# Substitutions in a minibinder against NirD

The target is NirD, the small subunit of a bacterial nitrite reductase. Its binding site comprises strand residues (I18 to C21, V32 to V36, Q40), helical residues (D25, R80) and loop residues (N37, G38, N68, Q74 to V77, P95, I96).

Target sequence: MIQTIVPTQSNCETIQWISICTLEDIYPNTGVCAWVNGEQIAIFRVVGREDETNRNAINNNQVYAISNYDPFSQAYVLSRGLVGDRNGVLKVASPIYKQNFCLATGRCLDDETVSLPVFPVRVVDGQVEVGFASAA

Starting binder, 80 residues: QLKEGTEYNGLTIIEIDIEPIYKDGKVKLVIVRARARDKDGRLYSAEYQMFLGENEEYDEEELVKQALVDLVLDSLEPEQ

Structure prediction before any mutation:
């Protein structure tokens, strides 16, 4: 009989967590840039904000990871963007043309046809780790 | 190649410095510093930091491009 475990990726893979920095390396309500696993990723630390999307939670240290690439300016700049919220949706505004991207989903709030990759991210023992699926 | 003396978006590049920071014999973080001058002689500077995942290598040319974008952002200074 075939195994009953159904992983998110055809029963083959777990998430490989890669340590990037400490949480304290990220100033509250800002982001940093990381090169990891062939991706340039913006990692944001959000402190003291309510998240009123489907999460509806107050989290004193919420971390988010999205692509650092801003497709509107064609530049890797999102880690330098302004973190904020729009009607309770946590987002970052690109520093160049000011389009807003949802931190949780990567969707552009100003253009529904645009979305950025998002990455699993967590804090373990003060370390910020980004998750990747193992290559198939 | 982008280097000192090259013009980029109206800025003349004065200096690009790439400083790897090591921990346990591996590069953990790269700090890139860049300075440029506009046609009126006004100076701009940017410092760019990139963390590296375990066993990653960085592309110096790409880091330079990122630092130049940061210089452009500094030269645009939000008015408010």
């Amino acid at each position: 009989m075939i195994q009953t475990i159904v992983p998110t990726q055809s029963n083959c893979e777990t998430i490989q967590w890669i340590s990037i920095c400490t949480l304290e390396d990220i100033y509250p309500n800002t982001g940093v840039c990381a090169w990891v696993n062939g991706e340039q990723i913006a990692i944001f630390r959000v402190v003291g904000r309510e998240d009123e999307t489907n999460r509806n939670a107050i989290n004193n240290n919420q971390v988010y990871a999205i692509s650092n690439y801003d497709p509107f300016s064609q530049a890797y700049v999102l880690s330098r963007g302004l973190v904020g919220d729009r009607n309770g949706v946590l987002k970052v505004a690109s520093p160049i043309y000011k389009q807003n991207f949802c931190l949780a989903t990567g969707r552009c709030l100003d253009d529904e046809t645009v979305s950025l990759p998002v990455f699993p991210v967590r804090v373990v023992d003060g370390q910020v780790e980004v998750g990747f699926a193992s290559a198939a | 190649q982008l280097k000192e003396g090259t013009e980029y978006n109206g800025l003349t590049i004065i200096e690009i410095d790439i400083e790897p920071i090591y921990k346990d014999g591996k590069v953990k973080l790269v700090i890139v510093r860049a300075r440029a001058r506009d046609k009126d002689g006004r100076l701009y500077s940017a410092e760019y930091q990139m963390f590296l995942g375990e066993n990653e290598e960085y592309d110096e040319e790409e880091l330079v491009k990122q630092a130049l974008v940061d210089l452009v952002l500094d030269s645009l200074e939000p008015e408010q």

The binder's fourth strand pairs with the backbone of target C33 and W35, while its helix lies against target Y76, V77, R80, P95 and I96. All structures and changes in binding described here are computed, not measured. Each trial modifies the working design, the best so far, and is compared with it. Substitutions always refer to the binder.

## Trial 1: F51W and L73I

Together, F51W and L73I are predicted to boost binding. On the fourth strand, W51 keeps the packing of F51 against target I20, C21, D25, V32 and A34, and its backbone hydrogen bonds with C33 and W35. On the helix, I73 adds target V77 to the existing contacts with P95 and I96. Fuller nonpolar packing at either position could explain the gain, which comes despite binder Y48 losing target C33 and binder Q66 losing its hydrogen bond to target Q40. Both substitutions enter the working design.

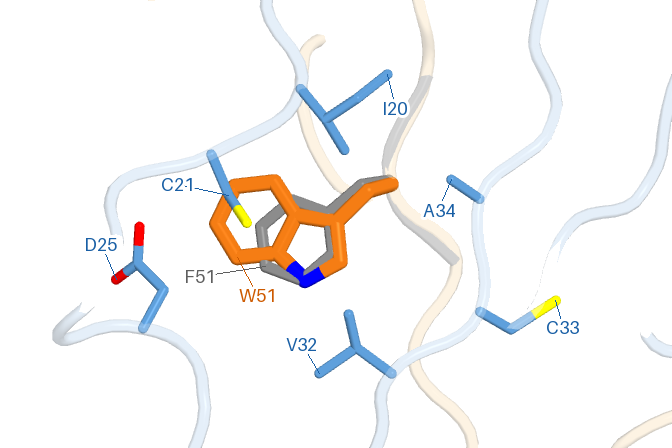
F51W beside target I20, C21, D25, V32, C33 and A34, with the old side chain gray, the new one orange and target residues blue. Here and below, any dashes link polar atoms that lie close in one sampled model; a bond that most other predictions lack is treated as absent in the text.

## Trial 2: W51M, L52E and E56L

With W51M, L52E and E56L, predicted affinity decreases sharply, and no reliable pose emerges. The set removes the aromatic ring at 51, puts a charge where L52 packed on target W35, and strips loop position 56 of a carboxylate that can hydrogen-bond near target W35 and N37. Any of these could be responsible, and none is kept.

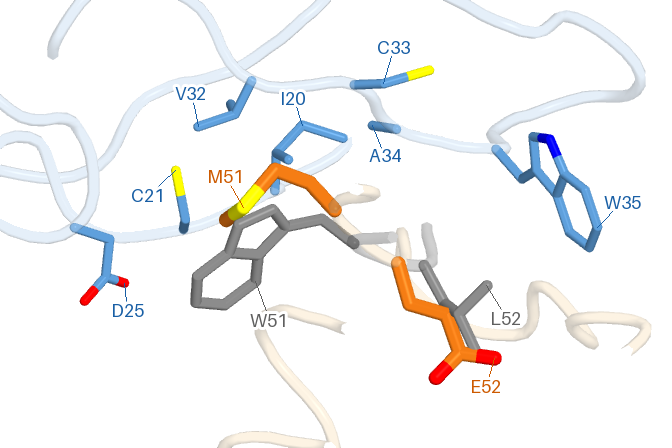
W51M and L52E with target I20, C21, D25 and V32 to W35.

## Trial 3: G53W

G53W alone gives a large predicted loss, leaving the binder's placement uncertain. G53 sits in the loop just after the fourth strand and forms a backbone hydrogen bond with target W35. A bulky side chain probably crowds this close approach or disfavors the backbone shape it needs. Glycine stays.

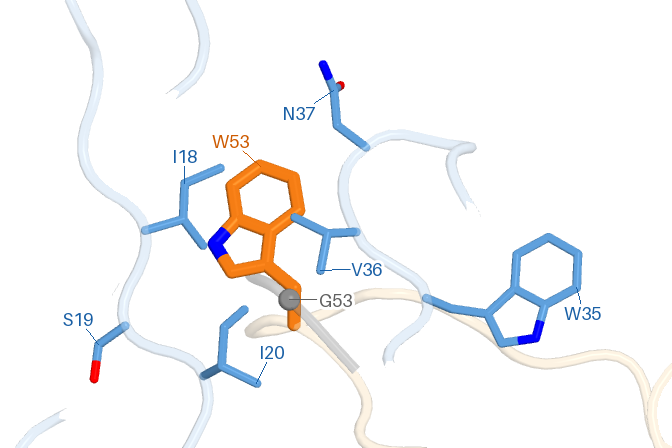
G53W near target I18 to I20 and W35 to N37.

## Trial 4: Y48H and E54D

The variant carrying Y48H and E54D scores above the working design. On the fourth strand, Y48 hydrogen-bonded to target Q40, whereas the smaller H48 packs against target C33. In the loop, D54 lies on target I18 as E54 did. The shorter side chains may fit more comfortably, though their contributions cannot be separated. Both are carried forward.

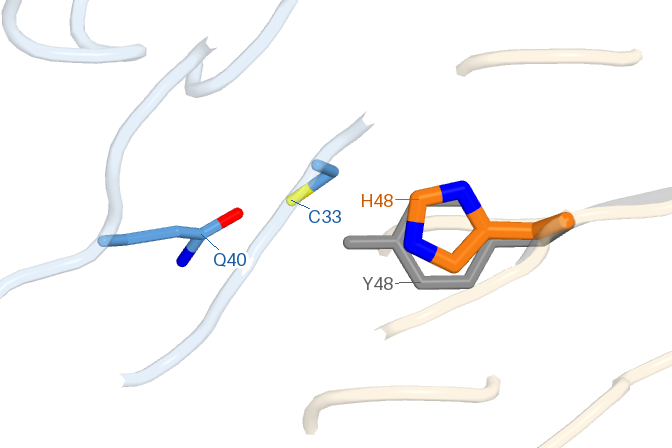
Y48H with target C33 and Q40.

## Trial 5: K28F, W51Y and G53L

Predicted binding is much weaker with K28F, W51Y and G53L, and the complex cannot be modelled with confidence. F28, on the third strand, cannot make the lysine's hydrogen bond to the backbone of target S19, and Y51 offers a smaller ring than tryptophan. In light of trial 3, the side chain added at 53 might be enough to explain the loss. The set is discarded.

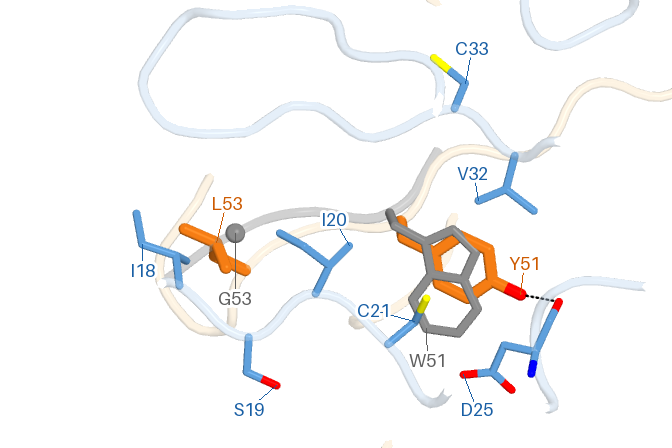
W51Y and G53L near target I18 to C21, D25, V32 and C33.

## Trial 6: G53H and Q66I

G53H with Q66I is predicted to diminish binding greatly. H53 packs against target I18 and V36 but lacks the backbone bond to W35. Binder K28, D54 and E56 also lose interactions, although E56 gains a hydrogen bond to target G38. On the helix, I66 only grazes target Q40, and Q66 made little contact either, so disruption at 53 seems the likelier cause. Neither is retained.

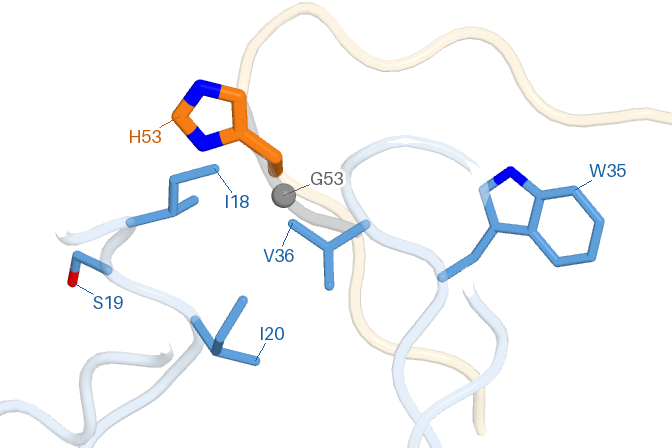
G53H among target I18, S19, I20, W35 and V36.

## Trial 7: A67V

A67V leaves predicted affinity essentially unchanged. Neither alanine nor valine makes lasting contact with the target from this helix position, so the working design keeps alanine.

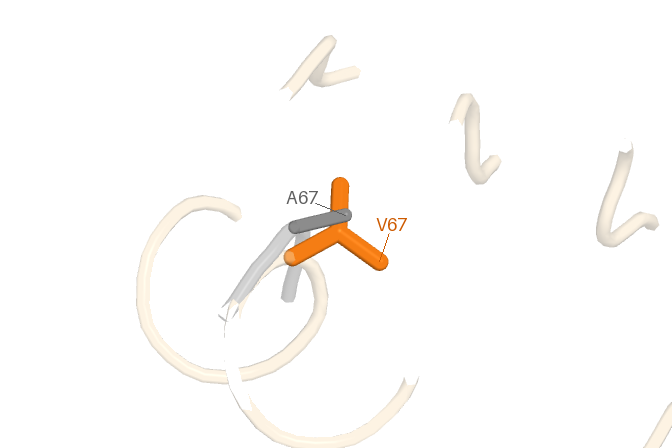
A67V, with no target residue close enough to show.

## Trial 8: E62V

The E62V variant scores about level with the working design. Helix residue E62 had no stable target contact, and V62 merely brushes target Q40. Binder Q66 gains a hydrogen bond to the backbone of target Y76, while binder E56 loses one to target W35, changes that may offset each other. E62 remains.

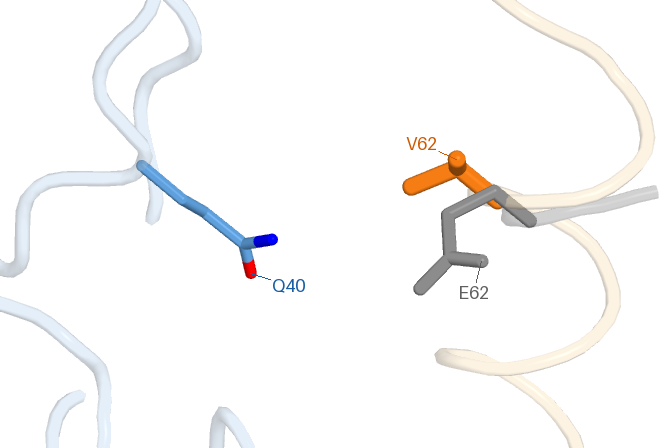
E62V beside target Q40.

## Trial 9: E15D, W51F and D54E

Combining E15D, W51F and D54E produces a predicted loss. Position 15, on the second strand, stays away from the target, and F51 touches the same residues as W51. E54 only skims target I18 and S19, where D54 packed on I18, and binder E56 loses its hydrogen bond to target W35. The result is consistent with a preference for W51, D54 or both, and the substitutions are dropped.

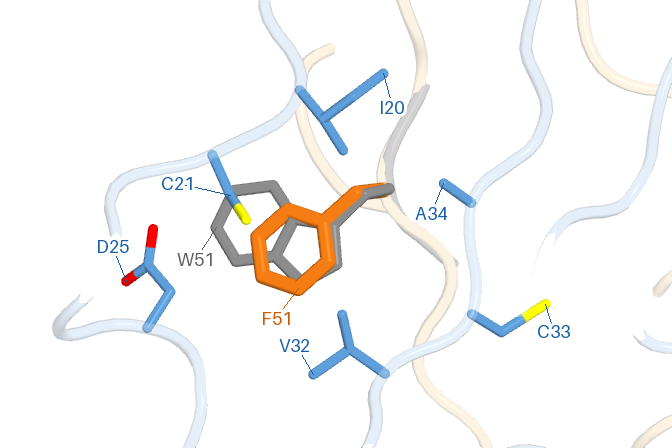
W51F with target I20, C21, D25, V32, C33 and A34.

## Trial 10: D17E, L63V and Q66N

Predicted affinity increases with D17E, L63V and Q66N. Positions 17 (second strand) and 63 (helix) have no persistent target contact before or after. Q66 was only loosely near target Q40, N68 and Y76, whereas the shorter N66 hydrogen-bonds to Q40. A better placed amide is a plausible but unproven source of the gain, which comes even though binder E56 loses its bond to target W35. All three join the working design.

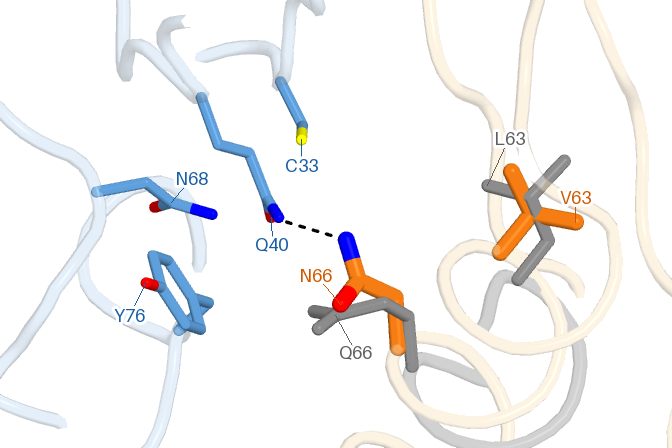
Q66N and L63V with target C33, Q40, N68 and Y76.

## Trial 11: E56K, D70N and I73V

The design bearing E56K, D70N and I73V scores far below the working design. K56 gives up the glutamate's hold on target W35, V36 and N37, scarcely reaching W35. Neutral N70 loses the helix's salt bridge with target R80. The smaller V73 keeps target I96 and gains A75 but leaves V77, R80 and P95. The binder shifts, and although D54 now pairs with target S19, binder G53 and K28 lose their hydrogen bonds. Several anchors appear to weaken at once, and the set is rejected.

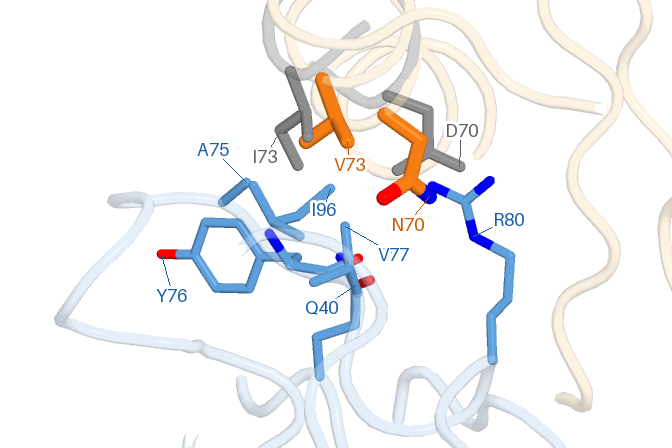
I73V and D70N, with the old binder laid onto the new pose, near target Q40, A75 to V77, R80 and I96.

## Trial 12: V69D

V69D yields a predicted gain. This helix position packs against target V77 both before and after, and binder E62 newly packs on target W35. The contacts do not clearly explain why a charged residue is favored here, though a small adjustment of the helix is possible. D69 is adopted.

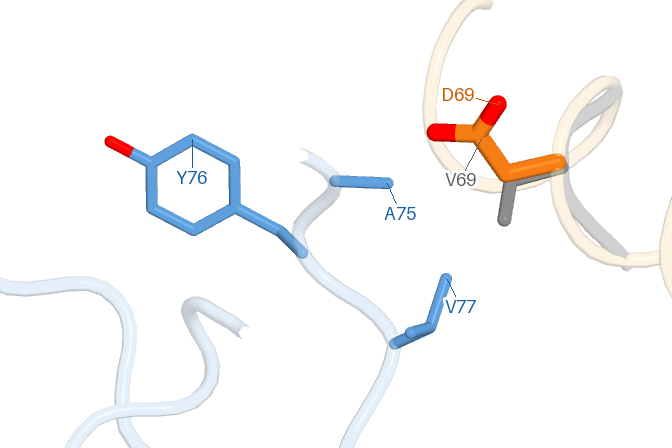
V69D beside target A75, Y76 and V77.

## Trial 13: K65R

K65R makes no appreciable difference to predicted binding. Helix residue K65 has only a glancing contact with target Q74, and R65 preserves the charge without a steady contact. Lysine is kept.

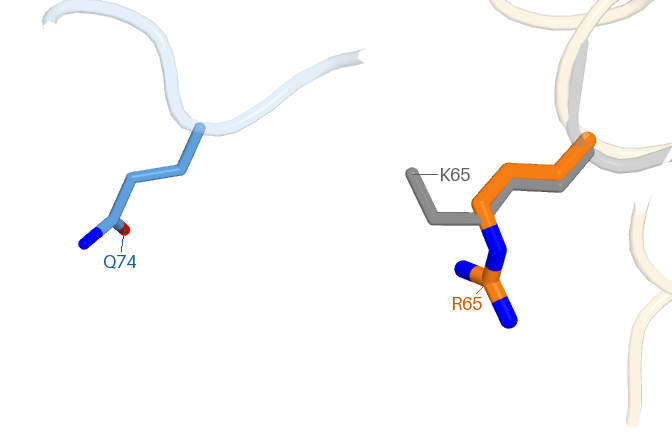
K65R near target Q74.

## Trial 14: E62V

In the current background, E62V is again neutral for predicted affinity. E62 now packs on target W35 and hydrogen-bonds to Q40, while V62 keeps only the packing. That hydrogen bond therefore seems to contribute little. The working design is unchanged.

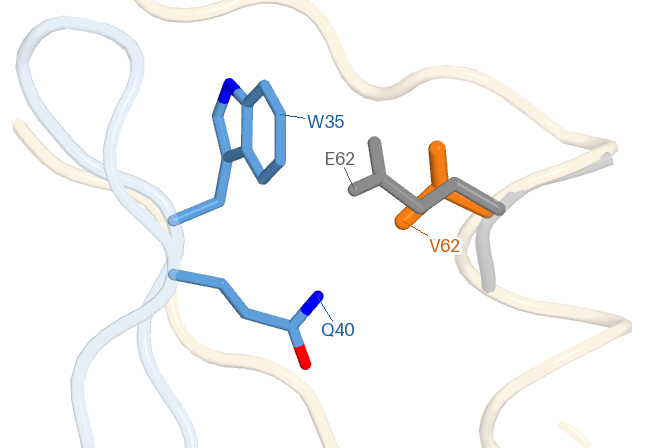
E62V with target W35 and Q40.

## Trial 15: D59N and K65R

D59N paired with K65R scores on a par with the working design. Loop position 59 does not engage the target as either residue, and R65 again loses the marginal contact with target Q74. Neither is carried forward.

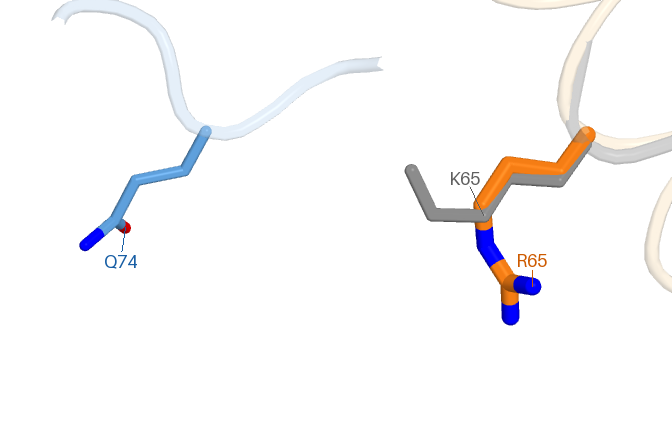
K65R beside target Q74.

## Trial 16: D59N

On its own, D59N leaves predicted binding about where it was. Removing a charge that has no regular partner on the target appears to matter little, and D59 stays.

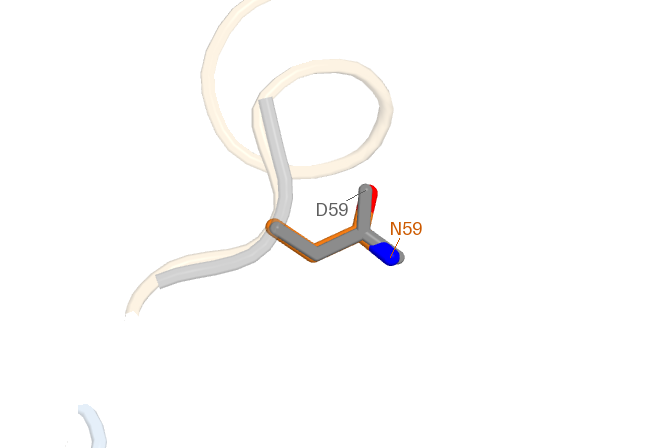
D59N, with no target residue near enough to draw.

## Trial 17: V32T and D74V

Predicted binding is weaker with V32T and D74V. Neither binder position, on the third strand and the helix respectively, contacts the target steadily, so the effect is probably indirect. Binder M50, D54 and D69 lose packing on target Q40, I18 and V77, respectively, while binder K28 and D54 gain hydrogen bonds to the backbone of target I20 and S19. Both substitutions are discarded.

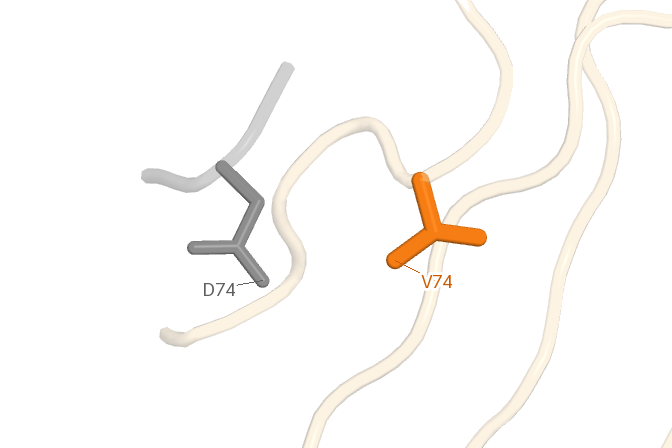
D74V, with the old binder laid onto the new pose and no target residue close enough to show.

## Final design

The best design is the one from trial 12, carrying D17E, Y48H, F51W, E54D, L63V, Q66N, V69D and L73I. Its interface is modelled with confidence, and its predicted binding is much stronger than that of the starting design.

Final sequence: QLKEGTEYNGLTIIEIEIEPIYKDGKVKLVIVRARARDKDGRLYSAEHQMWLGDNEEYDEEEVVKNALDDLVIDSLEPEQ

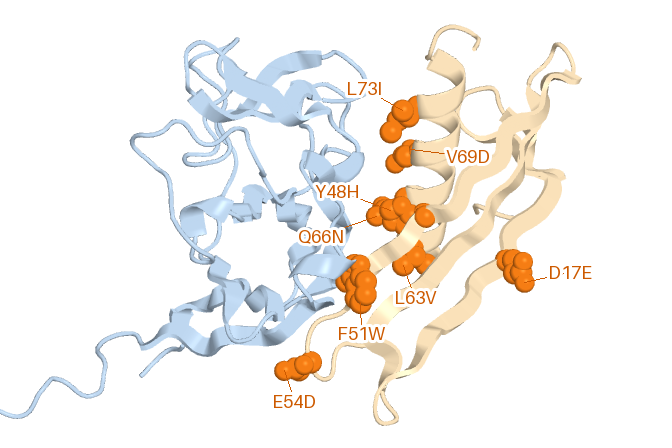
The final complex, with the target pale blue, the binder pale orange and side chains that differ from the start as orange spheres.

## What the predictions favor against NirD

The predictions favor a binder strand paired with target C33 and W35. A large aromatic at 51, tryptophan in the best design, covers the largely nonpolar patch around target I20, C21, V32 and A34, while M50 and L52 pack on target W35. Glycine at 53 is the clearest preference, since every replacement accompanies a large predicted loss. Around this core, the favored design places H48 on target C33, D54 on target I18 and E56 along target W35 to N37, with K28 bonded to the backbone of target S19.

On the helix, the favored arrangement has a short amide at 66 for target Q40, aspartate at 69 beside target V77, an acid at 70 for target R80, and isoleucine at 73 against target V77, P95 and I96, with L76 also on I96. Of these preferences, only G53 and D69 are tested in isolation.

The predictions argue against adding a side chain at 53, shrinking W51, or removing the acids at 56 and 70 while shortening I73. The substitutions tried at 59, 62, 65 and 67 offer no predicted benefit, and those at 32 and 74 suggest that even positions outside the interface can disturb it.